The target is the antitoxin YefM, from a type II toxin-antitoxin system of Corynebacterium camporealensis.

Target sequence: MRTFTLAEASQTDLSDLVSYSEAGEVIALTRNGSTVAEIVPAAEMAQLRRTCKLLHDATLTLGRMATDSGARTELDDVITSLGLNRNELEAELNDELAER

Starting antibody Fv, with heavy (HC) and light (LC) chains each numbered sequentially: VH: QVQLPESGPRLVKPSETLSLTCSVSGESVSNSKLAWTWIRQHPGKGLEWIGNIYSNGLTGYSPSLKTRLTISIDTSKNQFYLRLNSATAADTAVYYCARAIRIQKGILARYFIMDVWGQGTTVTVSS VL: DIVMTQSPLSLPVTPGEPASISCRSSQSLLDTYGYNALDWYLQKPGQSPQLLIYLASNRASGVPDRFSGSGSGTYFTLKISRVEAEDVGVYYCMQHLFQYDTFGQGTKVEIK

Folding the sequences together gives this model.
């Protein structure tokens, strides 16, 4: 990862910042020592979006299966292993179903 | 096995260009998961990062050397190079090349880690 | 500029005893992904440096488990649980979070 203050980034060619990101670095932009933005390649963002969609769809499927069976303990173990929270996921699922 | 022998003149005259080659074997310098690094060590002193080059040709340079420094890559010879213009006695050091491998953490987190080092070559800048 | 400060600069040790080296960074090395861009290297006498620990706490391949790294933010520690004669040399921390990398000044570990 390479970190630039906003002042440093403004003194750097945008094409160089993009080239860092394409070379496999993550570019972090900071203000007062805190990261406020990152530059990420479009292909990596597309991969992130695909992975997030897959994970979300898999979690919804597991939630439906757990509702139909006694496998809720196993589902909670999977949710925890992914660093997720069941209550937050169920709230998101209910919001999506209400919007359909 | 990856090996990174450094080569070049052992003696450089002041004001001349210090030029070194790192010959890479067991790996391609064009591998997009790798970056190639120069480090030096002055007599009796610690390590100093000089700069690196990525597979796309982008370079990163130490601020203290940036105005005199060029790092380049030749994919056909599987080599990368250090060129330091206007050499002075303060450039006398052992020069190392190193491979940095990209470590992926999750989807977005990426780190280049210097996991393989060359044997080092001594360069003396003297009249 | 990111200054890396190691302590002690010289560490005489007795084989079989533990050793501890600290590294302080002038700015936090903790990124938004929760990793610290801090590595440890060993340069044995007459040899080139070798990677010991990456991202503060991960042992490199082939590094004995008597080596461990810890810390976060601005303060990091390398520990050797039981020093062996082959562990002598100069230990360096290095940061790689910013626009350029910087090493600590080194800690020389030697047998008493």
């Amino acid at each position: 990862m390479r970190t630039f203050t906003l002042a440093e980034a403004s003194q750097t060619d945008l094409s160089d910042l993009v080239s860092y990101s394409e070379a496999g670095e993550v570019i972090a932009l900071t203000r007062n020592g805190s990261t406020v933005a990152e530059i990420v390649p479009a292909a990596e963002m597309a991969q992130l979006r695909r992975t997030c969609k897959l994970l979300h769809d898999a979690t919804l499927t597991l939630g439906r299966m757990a509702t139909d069976s006694g496998a809720r303990t196993e589902l909670d173990d999977v949710i925890t292993s992914l660093g997720l929270n069941r209550n937050e996921l169920e709230a998101e699922l209910n919001d999506e179903l209400a919007e359909r | 096995q990856v090996q990174l022998p450094e080569s070049g003149p052992r003696l450089v005259k002041p004001s001349e260009t210090l030029s070194l080659t790192c010959s890479v074997s067991g790996e391609s310098v064009s591998n997009s998961k790798l970056a190639w690094t120069w480090i030096r060590q002055h007599p009796g002193k610690g390590l100093e990062w000089i700069g690196n080059i990525y597979s796309n040709g982008l370079t990163g340079y130490s601020p203290s050397l940036k105005t005199r420094l060029t790092i380049s890559i030749d994919t056909s010879k599987n080599q990368f190079y250090l060129r330091l213009n206007s050499a002075t006695a303060a450039d006398t050091a052992v020069y190392y090349c190193a491979r940095a491998i990209r470590i992926q953490k999750g989807i977005l987190a990426r780190y280049f880690i210097m996991d393989v080092w060359g044997q080092g070559t001594t360069v003396t800048v003297s009249s | 500029d990111i200054v890396m400060t190691q302590s002690p600069l010289s560490l005489p040790v007795t084989p079989g005893e533990p050793a501890s080296i600290s590294c302080r960074s002038s700015q936090s090395l903790l990124d938004t992904y929760g990793y610290n861009a801090l590595d440890w290297y060993l340069q044995k006498p007459g040899q080139s440096p070798q990677l010991l620990i990456y991202l503060a706490s991960n042992r490199a391949s082939g590094v004995p488990d008597r080596f461990s790294g810890s810390g976060s933010g601005t303060y990091f520690t390398l520990k050797i649980s039981r020093v062996e004669a082959e562990d002598v040399g100069v230990y360096y921390c290095m940061q790689h979070l910013f626009q350029y990398d910087t090493f600590g000044q080194g800690t020389k570990v030697e047998i008493k």

The structures and binding effects described here, however plausible, are computed rather than measured.

## Variant 1: Two neighbours of the target's N-terminus

HC Y111M with LC D31N is expected to reduce affinity relative to the starting design, the first running best. Both positions keep their relationship to target Met1, marginal for HC 111 and closer for LC 31. LC Tyr33 stops resting against target Glu38, but the mutated residues' own contacts do not explain the loss.

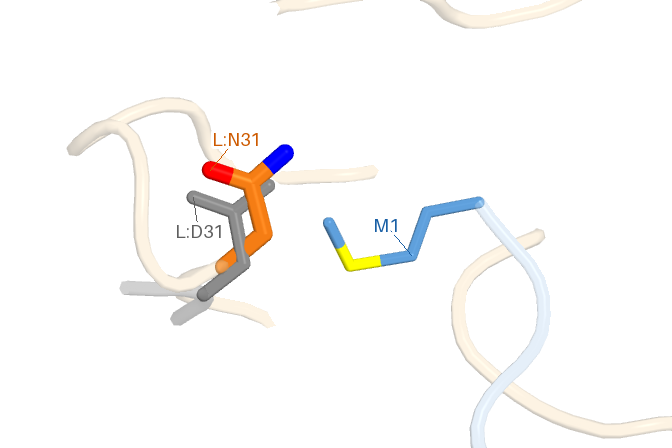
LC D31N beside target Met1, with the old side chain gray, the new one orange and the target blue. Here and below, any dashes link polar atoms that lie close in one sampled model; a bond that most other predictions lack is treated as absent in the text.

## Variant 2: Phenylalanines in the third loops

Predicted affinity is lower with HC F112W and LC F98L. The tryptophan adds a hydrogen bond to target Glu25 but leaves Gly24, as do HC Arg102 and Arg110. LC Leu98 keeps the backbone hydrogen bond to target Arg2 but no longer lies against Thr3. The new bond may not repay the lost packing.

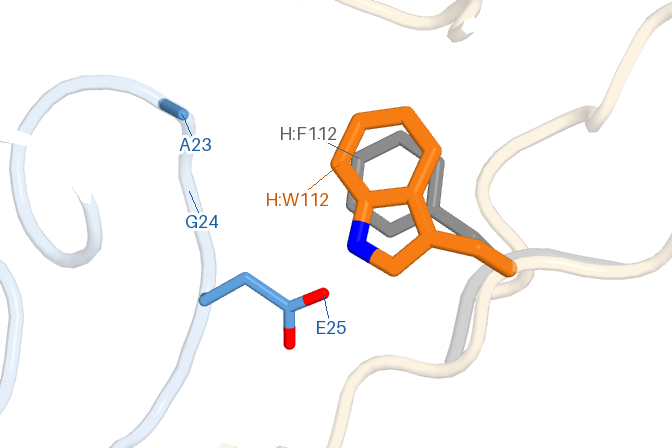
HC F112W with target Ala23, Gly24 and Glu25.

## Variant 3: Tyrosine and asparagine in CDR-H2

HC Y54K with HC N56W comes out behind in the prediction. HC Tyr54 covers target Tyr20, Ala23 and Glu25 and hydrogen-bonds to the glutamate, which the lysine only grazes. HC Trp56 reaches target Ala23 and Gly24 but gives up asparagine's bond to the Ser19 backbone. Either change could be costly.

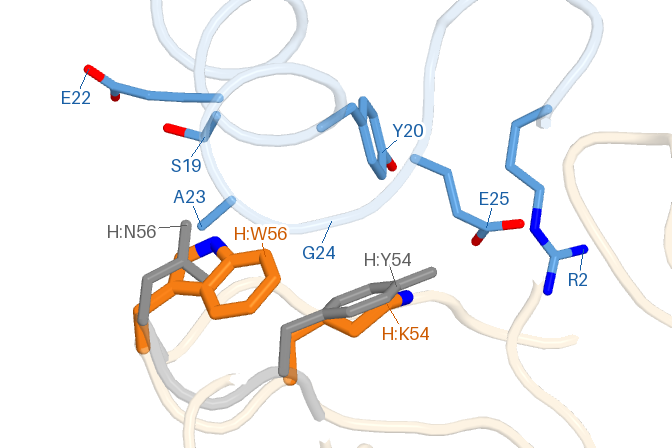
HC Y54K and N56W with target residues including Ser19, Tyr20, Ala23, Gly24 and Glu25.

## Variant 4: Hydrophobic substitutions in the heavy chain

HC L58F with HC K105I leaves predicted affinity about the same, and neither is kept. The phenylalanine retains leucine's contacts with target Ser19 and Tyr20 and extends to Asp16, with no evident benefit. Neither residue at HC 105 engages the target consistently.

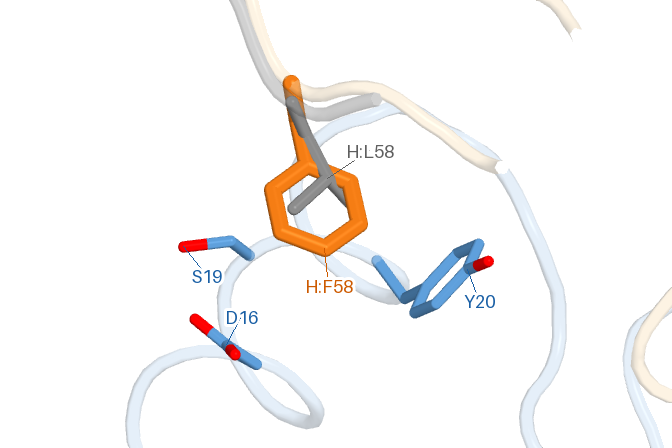
HC L58F with target Asp16, Ser19 and Tyr20.

## Variant 5: CDR-L1 and CDR-L3

LC D31L with LC F98Y gives a predicted loss. The leucine still meets target Met1, and the tyrosine preserves the contacts with Arg2 and Thr3. The cost may be indirect, since LC Tyr33 loses its packing against target Val26 and Glu38, and HC Ile107 leaves target Thr51.

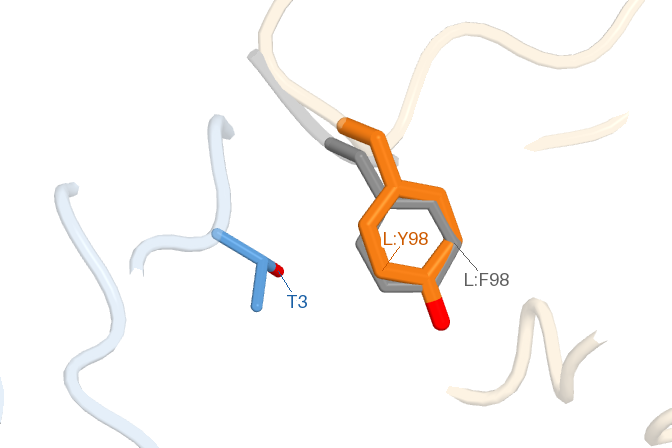
LC F98Y beside target Thr3.

## Variant 6: The edge of the interface

The predicted effect of HC S32F with LC H96A is negative. Before and after, HC 32 only brushes target Ala23, and LC 96 is similarly peripheral to target Met1 and Arg2. The HC Thr59 backbone even gains a hydrogen bond to target Tyr20, so the contacts leave this result unexplained.

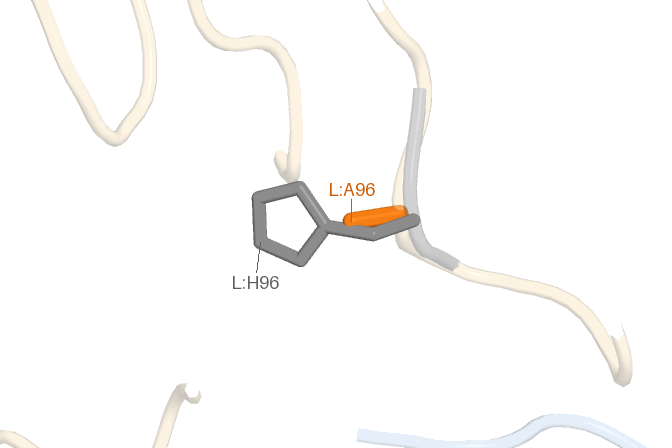
LC H96A, with the old binder laid onto the new pose and no target residue close enough to draw.

## Variant 7: Threonine and leucine in the light chain

LC T32A with LC L97I is roughly neutral in the prediction and is not carried forward. The alanine stays against target Thr35 but cannot hydrogen-bond to Glu38. The isoleucine loses target Met1 while keeping the backbone hydrogen bonds to Thr3. The lost side-chain contacts therefore seem dispensable.

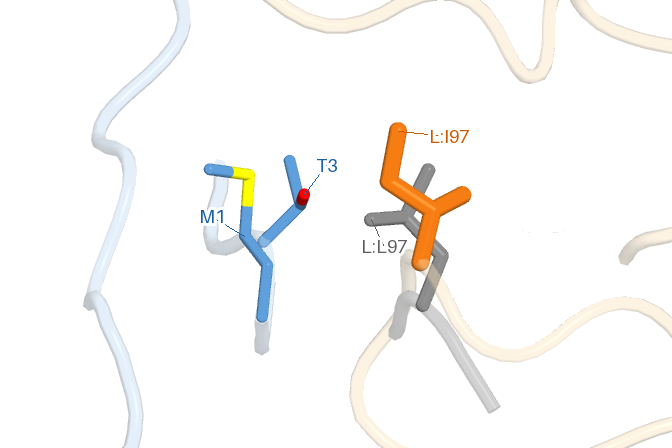
LC L97I with target Met1 and Thr3.

## Variant 8: Amides in CDR-H3

HC R102Q with HC F112N is expected to reduce affinity. The original side chains lie against target Gly24, with the phenylalanine also covering Glu25. The amides instead hydrogen-bond to the Gly24 backbone and to Glu25, respectively. As in variant 2, polar bonds appear to be a poor substitute for packing over this loop, where glycine leaves the backbone exposed.

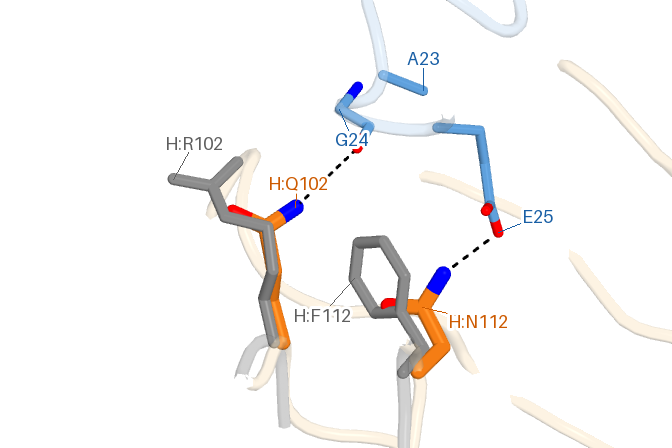
HC R102Q and F112N with target Ala23, Gly24 and Glu25.

## Variant 9: Partners of target Glu38 and Arg2

LC Y33H with LC D101Q brings a large predicted loss. In the running best, LC Tyr33 touches target Met1 and Val26 and hydrogen-bonds to Glu38, while LC Asp101 forms a salt bridge with target Arg2. Neutral glutamine cannot supply that charge pairing. The variant cannot be placed reliably on the target, however, so the cause is uncertain.

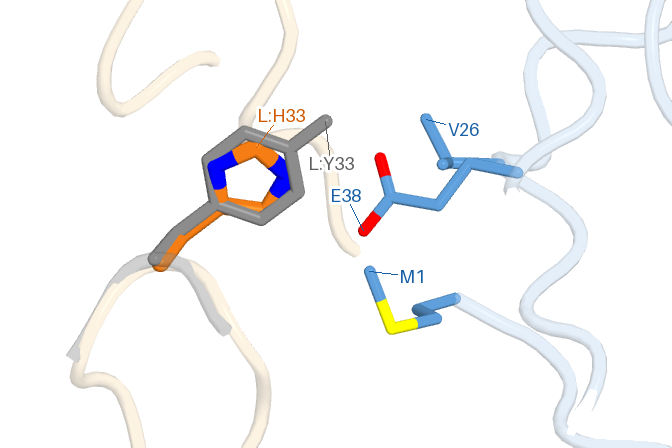
LC Y33H with target Met1, Val26 and Glu38.

## Variant 10: Tyrosine and leucine in CDR-H2

With HC Y54K and HC L58V, predicted affinity is lower. This time the lysine forms a salt bridge with target Glu25 and touches Ala23, but it again misses Tyr20. The valine keeps target Ser19 and Tyr20 and adds Ala23. Together with variant 3, this suggests that tyrosine's broad ring suits HC 54 better than a complementary charge.

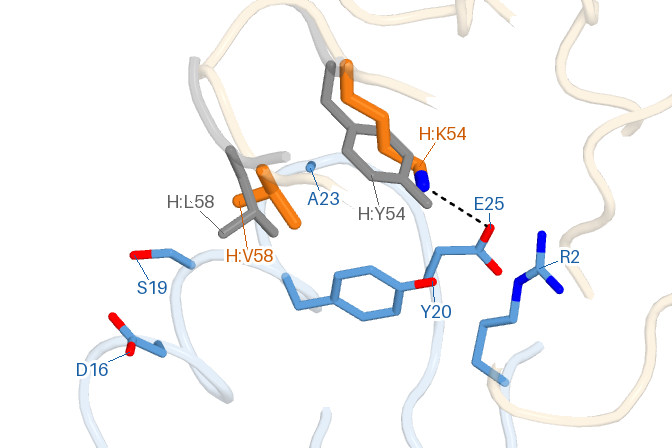
HC Y54K and L58V with target residues including Ser19, Tyr20, Ala23 and Glu25.

## Variant 11: An arginine in each chain

HC F112R with LC T32R falls far behind in the prediction. The mutations remove the ring over target Gly24 and Glu25 and the small side chain beside target Thr35 and Glu38. Nearby glutamates might seem to invite arginine, but no trustworthy binding arrangement emerges. Crowding is possible at either site.

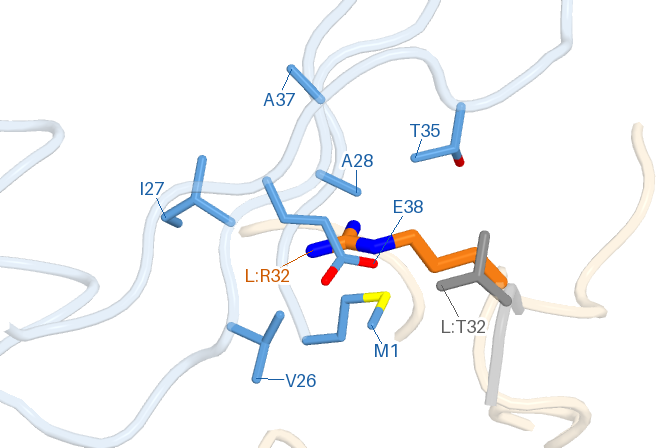
LC T32R, laid onto the earlier design's pose, with target residues including Val26, Thr35 and Glu38.

## Variant 12: CDR-H2 and CDR-L1

HC N52R with LC T32N is expected to enhance affinity and becomes the running best. LC Asn32 stays against target Thr35 and hydrogen-bonds to it, where threonine bonded to Glu38. HC 52, previously a marginal contact, now puts a positive charge near target Arg2, which would ordinarily be unfavorable.

Adjustments nearby may contribute: HC Tyr111 settles against target Met1, and the LC His96 backbone bonds to target Arg2. Other contacts disappear, including the LC Gln99 bond to target Glu8, and neither mutation can be credited alone.

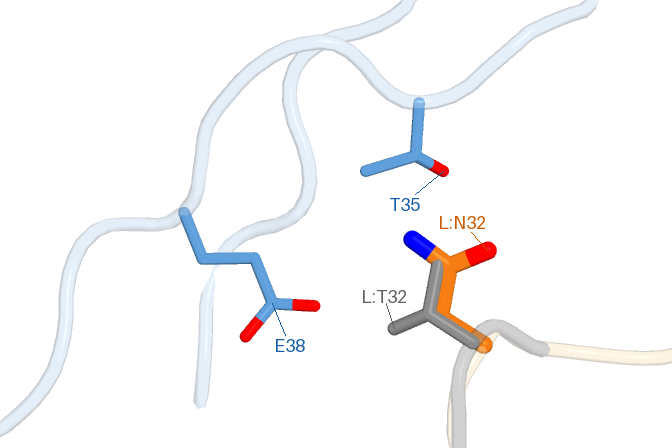
LC T32N with target Thr35 and Glu38.

## Variant 13: Exchanging arginine and phenylalanine

Predicted affinity is much lower with HC R52F and HC F112R. The like charge beside target Arg2 is removed, but so is the ring over Gly24 and Glu25, and the modelled complex is too uncertain to interpret. F112R also appears in variant 11, which makes it the likelier cause.

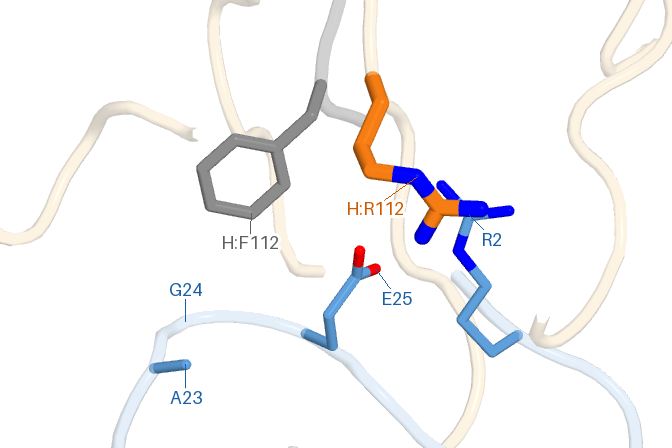
HC F112R, laid onto the earlier design's pose, with target Arg2, Ala23, Gly24 and Glu25.

## Variant 14: Asparagine and aspartate

The predicted effect of HC N56L with LC D101P is strongly negative, and no dependable binding geometry is found. Leucine cannot reproduce the HC Asn56 hydrogen bond to the target's Ser19 backbone. Proline removes the salt bridge to target Arg2 and may distort CDR-L3. Like variant 9, this points to a need for LC Asp101 without isolating it.

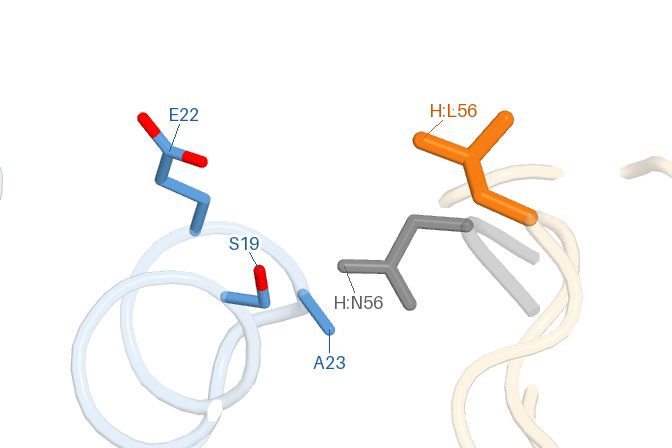
HC N56L with target Ser19, Glu22 and Ala23.

## Variant 15: Tyrosine and leucine in the light chain

LC Y33K with LC L97H comes out ahead in the prediction, and both are carried forward. The lysine retains target Met1 and replaces tyrosine's hydrogen bond to Glu38 with a salt bridge. The histidine preserves the backbone pairing with target Thr3 and now also packs and hydrogen-bonds there through its side chain. Both plausibly help. Tyrosine is evidently not essential at LC 33, which casts further suspicion on D101Q in variant 9.

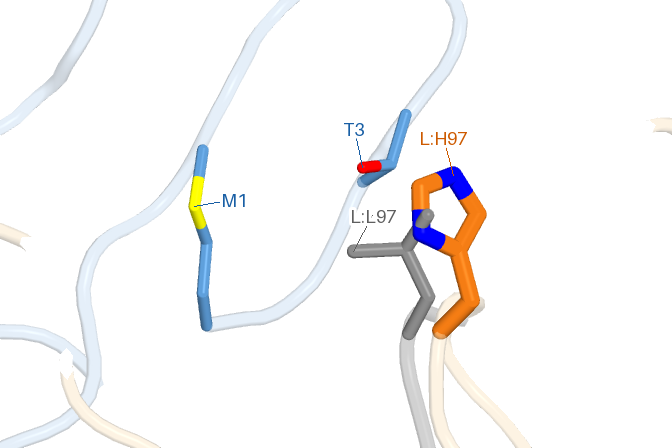
LC L97H with target Met1 and Thr3.

## Variant 16: Two heavy-chain leucines

HC L58A with HC L108R yields a predicted gain and becomes the running best. HC Leu108 touches target Val40 and Glu44 but cannot pair with a charge. Arginine lies along target Val26 and Val40, forms salt bridges with Glu38 and Glu44, and hydrogen-bonds to the Ile39 backbone. Its long stem and charged tip suit this mixed surface, making it the likelier source of the gain.

HC Ala58 gives up target Asp16 but keeps Ser19 and Tyr20, and the neighbouring HC Thr59 backbone gains a bond to that tyrosine.

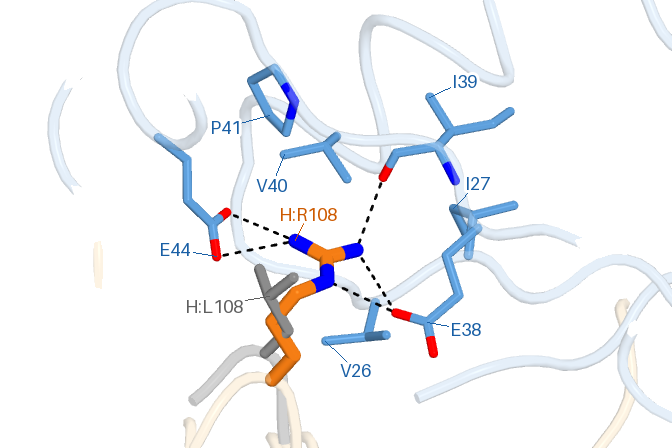
HC L108R with target residues including Val26, Glu38, Ile39, Val40 and Glu44.

## What the target asks of a binder

Variant 16 is the best design overall, with a confidently modelled interface and predicted affinity far above the start. It carries HC N52R, L58A and L108R, and LC T32N, Y33K and L97H.

Final sequence: VH: QVQLPESGPRLVKPSETLSLTCSVSGESVSNSKLAWTWIRQHPGKGLEWIGRIYSNGATGYSPSLKTRLTISIDTSKNQFYLRLNSATAADTAVYYCARAIRIQKGIRARYFIMDVWGQGTTVTVSS VL: DIVMTQSPLSLPVTPGEPASISCRSSQSLLDNKGYNALDWYLQKPGQSPQLLIYLASNRASGVPDRFSGSGSGTYFTLKISRVEAEDVGVYYCMQHHFQYDTFGQGTKVEIK

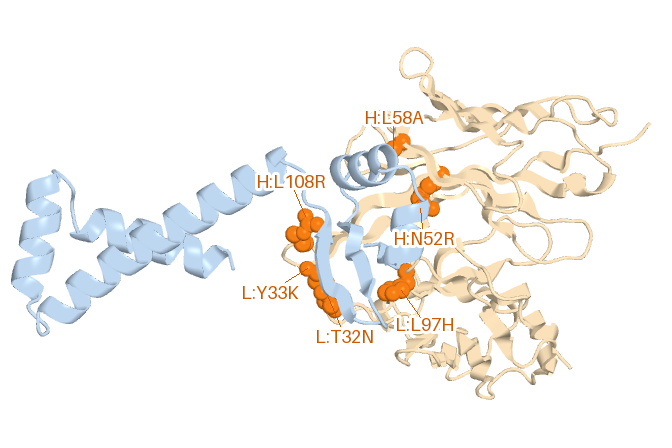
The final complex, with the target pale blue, the binder pale orange and side chains that differ from the start as orange spheres.

The predictions favor positive charge toward target Glu38 and Glu44, supplied by LC Lys33, HC Arg108 and the original HC Arg110. At the target's N-terminus, they favor an acid at LC 101 for Arg2 and backbone hydrogen bonds from LC 97 and 98, with histidine at LC 97 to engage Thr3.

Across target residues 19 to 25, they favor aromatic packing from HC Tyr54 and Phe112, with HC Asn56 bonding to the backbone. Small side chains appear sufficient at HC 58 and LC 32, where the best design has alanine and asparagine.

The predictions argue against trading those aromatic rings for charges or hydrogen bonds to target Glu25, especially with arginine at HC 112, and against removing LC Asp101. Because every variant changes two residues, these preferences remain inferences from paired mutations.